# Side-chain recognition between a nanobody and an ArsR family regulator

A lysine on a β-strand, its charged tip and hydrocarbon stem both met by the nanobody's CDR3, was the most distinctive residue of the site on this ArsR family transcriptional regulator from the Terrabacteria group. The structures were computed rather than measured, and every change in binding reflects a model's judgment of the predicted interface.

Target sequence: MNNQVPSLKEVDRLIHEPSRSIILAILNVIPKADFLYLQRETDLTKGNLTIHLSKLEDAGYIQIEKTYLEKRLLTVCKITNKGRKAFKTYLEQLKQFIDDTK

Starting nanobody: QVQLVESGGSLVQPGGSLRLSCAASGRTSSIDVMGWFRQAPGKEREFVAAIVWSGGSTNYADSAKGRFTLSRDNTKNTVYLQMNSLKPDDTAVYYCAAMLLFASLTKGKYYDYWGQGTQVTVSS

Numbering runs sequentially along each chain, not by an antibody scheme. That lysine, K66, lay beside a helical stretch of the target running from K46 to D58. All replacements were in the nanobody, at positions 52–59 in CDR2 or 101–112 in CDR3. Each design was compared with the parent sequence, meaning the best one up to that point.

1. The first design combined S54K, L101Y and D112Y. Nanobody S54 had hydrogen-bonded to the backbone of target G47, L101 had lain against K66, L73 and L74, and D112 had formed a salt bridge with K66. The result was a far poorer predicted binder, with no reliable placement on the target. Losing the charge pair may have mattered, but the replacements could not be judged separately.

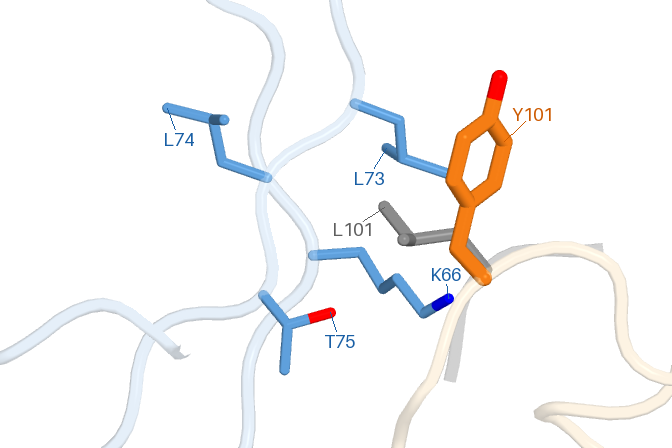
L101Y near target K66, L73, L74 and T75, with the old side chain gray, the new one orange and target residues blue. These views use one predicted model apiece and draw its polar contacts as dashes; a bond that most other predictions lack is treated as absent in the text.

2. S57D, F102L and Y110K came next. S57 had touched target I51, F102 had nestled among F35, T50, L53, I64 and T75, and Y110 had rested on E65 and K66. This too was a far poorer predicted binder, and its position was uncertain. Removing aromatic rings, or placing charges near the nonpolar I51 and the positive K66, could each have contributed.

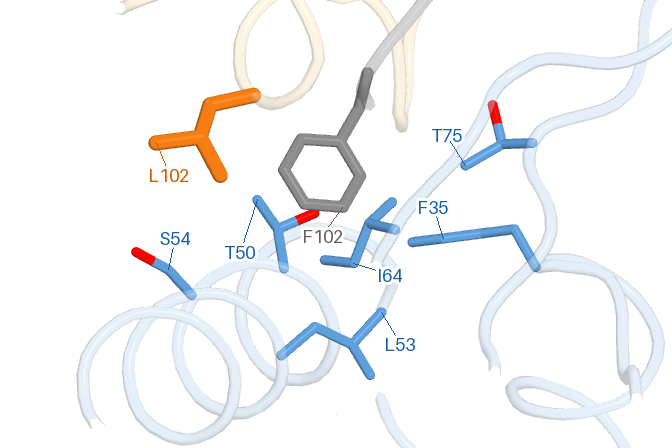
F102L among target F35, T50, L53, I64 and T75.

3. N59V, L101F and F102Y were made together. N59 had hydrogen-bonded to target D58, while L101 and F102 had supplemented their packing with backbone hydrogen bonds to K66 and T75, respectively. A better predicted binder emerged and became the parent sequence. Both backbone bonds persisted, V59 met I51, F101 reached L36 and T75, and Y102 lay against F35, K46 and T50. Elsewhere, nanobody A103 and L105 gained contacts with T50, while D32 lost its salt bridge to K46. Broader nonpolar packing may have outweighed the lost polar contacts, though no single replacement could be credited.

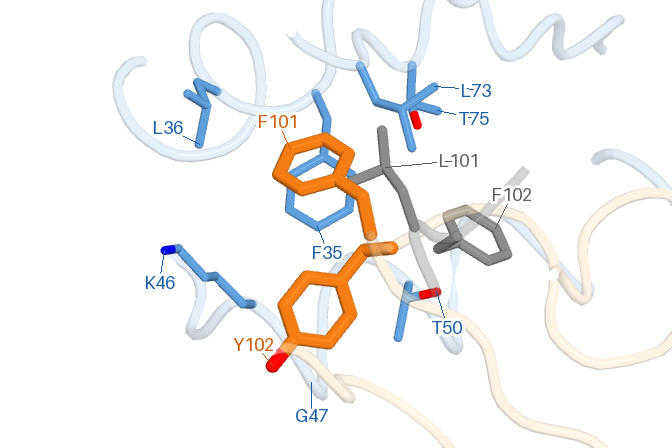
F102Y and L101F with target F35, L36, K46, T50, L73 and T75.

4. V52I lengthened a side chain that now rested on target G47. The design was a better predicted binder, and the replacement was carried forward. I52 retained G47 and also reached T50 and I51. Glycine leaves a helix surface open, and the extra carbon probably helped to cover it.

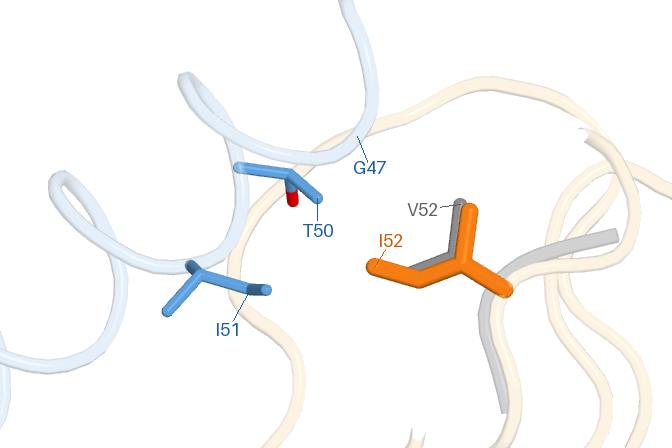
V52I beside target G47, T50 and I51.

5. S104D replaced a serine that had hydrogen-bonded to target E57. It gave a far poorer predicted binder, for which no dependable arrangement was found. A hydroxyl can donate a hydrogen bond to glutamate, whereas a charged aspartate cannot and would probably be repelled.

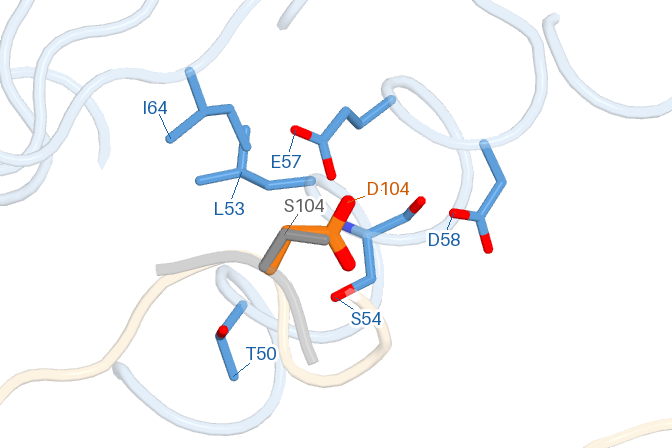
S104D laid onto the parent's pose near target S54, E57, D58 and I64.

6. T106V exchanged a hydroxyl for a methyl group where threonine had touched and hydrogen-bonded to target D58. The parent sequence stayed, as this was a poorer predicted binder. V106 made no lasting contact, and nanobody K107 lost its salt bridge to D58. Since the two side chains have similar shapes, the hydroxyl was the likely difference.

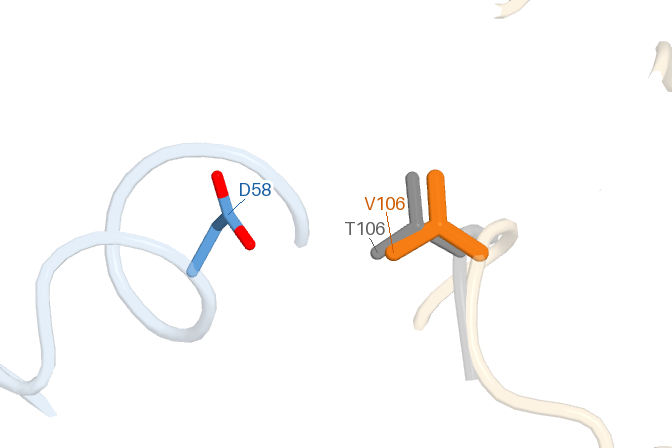
T106V beside target D58.

7. K107W replaced the lysine that had formed salt bridges with target E57 and D58. The design proved a far poorer predicted binder and could not be placed with confidence. A bulky, neutral ring presumably could not substitute for a positive charge at this acidic patch.

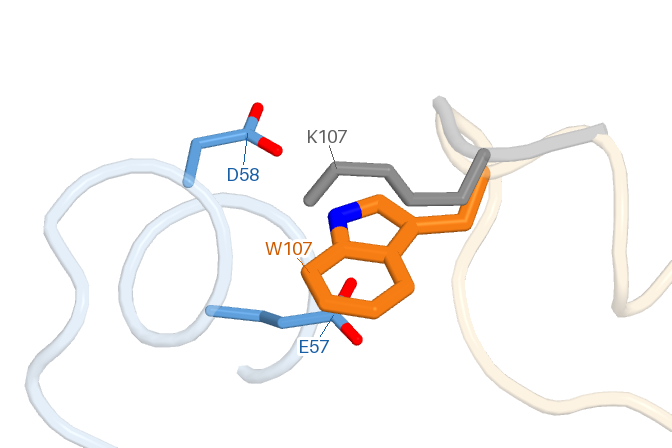
K107W laid onto the parent's pose near target E57 and D58.

8. L105Y altered a leucine that had lain across target T50, I51 and S54, with a backbone hydrogen bond to S54. This made a poorer predicted binder. Y105 still touched I51 and S54, but the T50 contact and the backbone bond disappeared, as did the salt bridge from nanobody K107 to E57. The longer, flat ring may have shifted the loop against the helix.

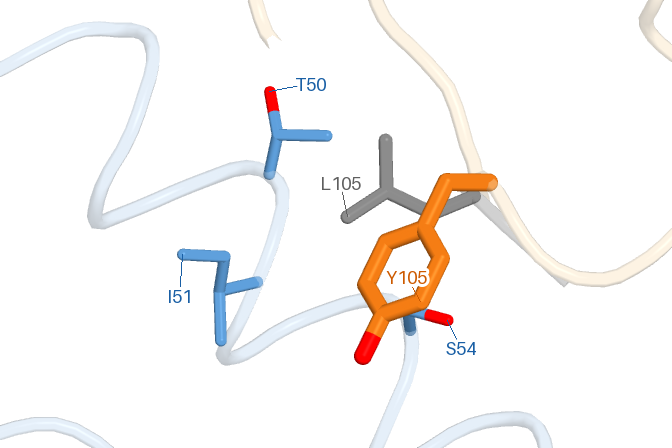
L105Y against target T50, I51 and S54.

9. V59N, L105G and K107F were combined. V59 had touched target I51, L105 had covered the adjoining helix surface, and K107 had paired with E57 and D58. The outcome was a far poorer predicted binder without a trustworthy pose. Nonpolar cover and a positive charge had been removed at once. Losing the lysine was consistent with design 7, but its share was unknown.

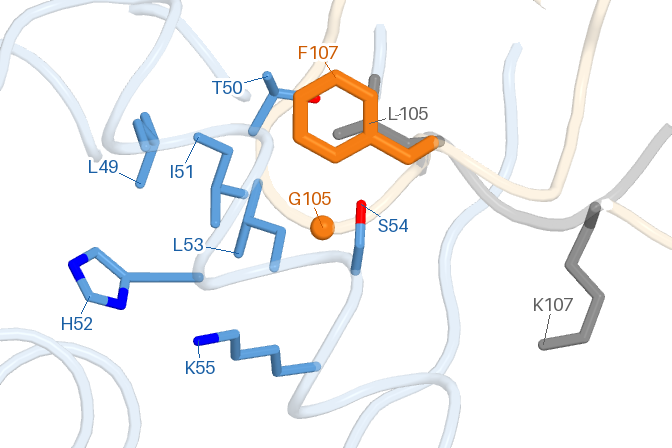
L105G and K107F laid onto the parent's pose along the target helix around T50, I51 and S54.

10. A103L enlarged an alanine that had touched target K66 and hydrogen-bonded through its backbone to T50. It yielded a far poorer predicted binder whose placement was unresolved. Alanine sat between helix and strand, where there was probably little room for more than a methyl group.

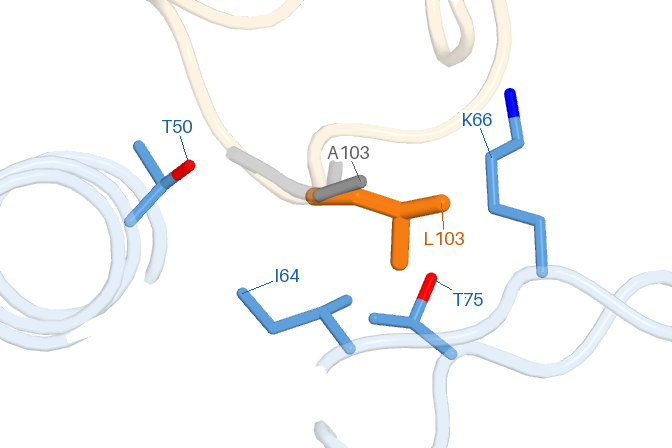
A103L laid onto the parent's pose among target T50, I64, K66 and T75.

11. S104F put an aromatic ring in place of the serine bonded to target E57. This was a far poorer predicted binder, again with no convincing position. Phenylalanine shared aspartate's inability to donate a side-chain hydrogen bond, and its bulk may have added crowding.

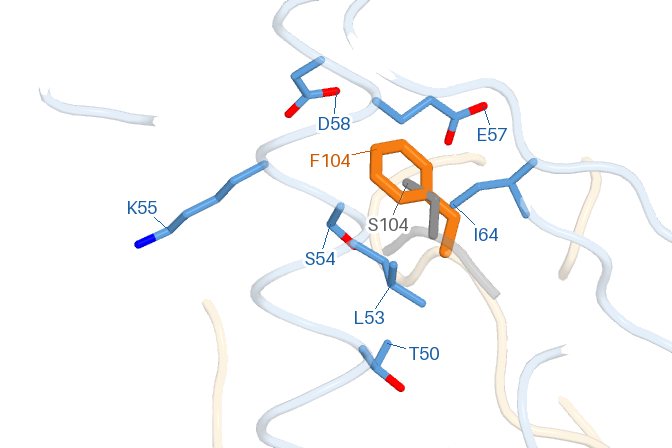
S104F near target L53, S54, E57 and I64.

12. A103K introduced a long, charged side chain at the alanine between target T50 and K66. A far poorer predicted binder resulted, with no secure model of the complex. Repulsion from K66 was possible, but the similar result with neutral leucine pointed to size as the common cause.

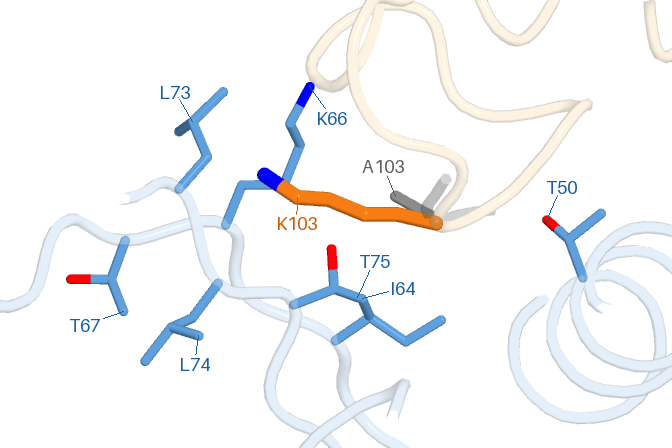
A103K laid onto the parent's pose near target T50, I64, K66 and T75.

13. S57L changed a serine that, in the current parent sequence, had no consistent contact with the target. The design was a better predicted binder and became the new parent sequence. L57 settled against G47 and I51, probably extending the nonpolar cover provided by nanobody I52 and V59.

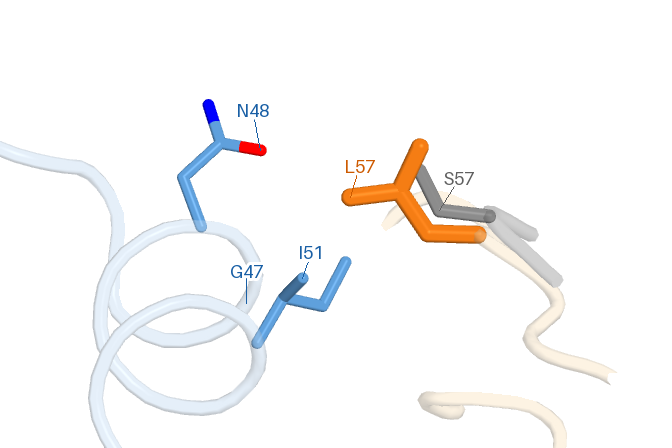
S57L beside target G47, N48 and I51.

14. F101G removed a ring that had touched target F35, L36, L73 and T75, at a residue whose backbone bonded to K66. The design was about as good a predicted binder as the parent sequence, which was retained. G101 only grazed L73, but nanobody L100 took up a backbone hydrogen bond to K66 and I52 regained contact with T50. These adjustments may have compensated, although the contacts did not fully explain why so much packing was dispensable.

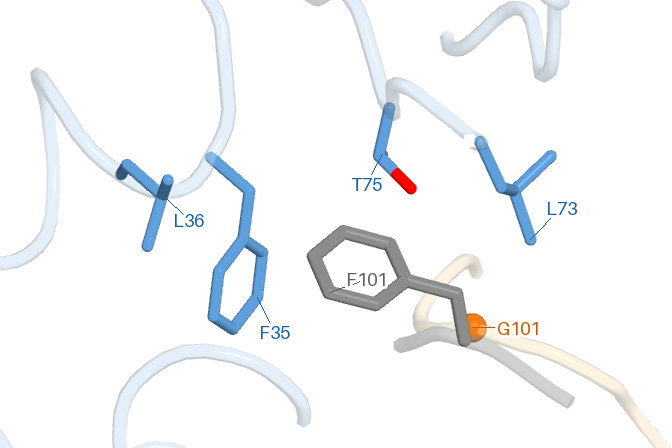
F101G near target F35, L36, L73 and T75.

15. S104D was tried again, now with L57 present and the serine still bonded to target E57. Once more it was a far poorer predicted binder with no reliable pose. The added CDR2 packing apparently could not offset a carboxylate where a hydrogen-bond donor had been.

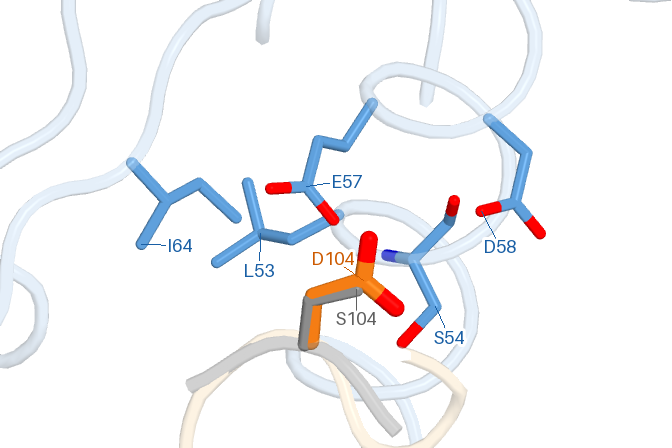
S104D laid onto the pose of the L57-containing parent near target S54, E57 and D58.

16. I52T, Y102W and S104L were introduced together. I52 had touched target G47 and I51, Y102 had lain against F35, K46 and T50, and S104 had bonded to E57. The combination was a far poorer predicted binder, and its orientation was uncertain. Given the other results at position 104, losing serine might have sufficed, so little could be concluded about T52 or W102.

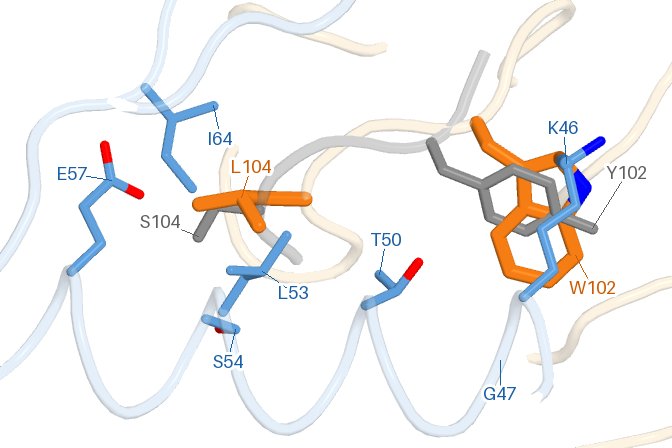
Y102W and S104L near target K46, T50, S54, E57 and I64.

Design 13 was the best overall, carrying V52I, S57L, N59V, L101F and F102Y. It was a far better predicted binder than the starting nanobody, although its modelled interface was only moderately confident.

Final nanobody: QVQLVESGGSLVQPGGSLRLSCAASGRTSSIDVMGWFRQAPGKEREFVAAIIWSGGLTVYADSAKGRFTLSRDNTKNTVYLQMNSLKPDDTAVYYCAAMLFYASLTKGKYYDYWGQGTQVTVSS

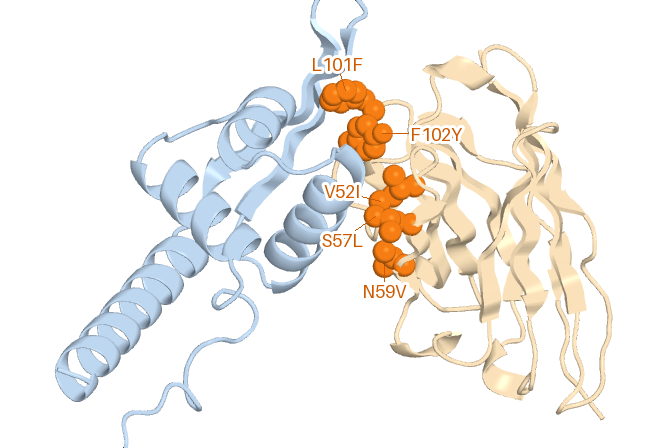
The final complex, with the target pale blue, the nanobody pale orange and side chains that differ from the start shown as orange spheres.

Overall, the predictions favored aliphatic side chains over target G47 and I51: isoleucine at nanobody position 52 and leucine at 57, alongside the V59 introduced in a combined design. Leucine at 105 suited the same helix better than tyrosine. At the acidic E57 and D58, they favored hydrogen-bond donors and a positive charge, namely S104, T106 and K107. Between helix and strand, they favored the small A103.

Nanobody Y102 covered target F35, K46 and T50, while Y110 and D112 engaged K66, but none of these positions was tested alone. The ring of F101 was dispensable despite its broad contacts. The clearest things to avoid, by these predictions, were bulk at 103, an acidic or large nonpolar residue at 104, and loss of the hydroxyl at 106 or the charge at 107.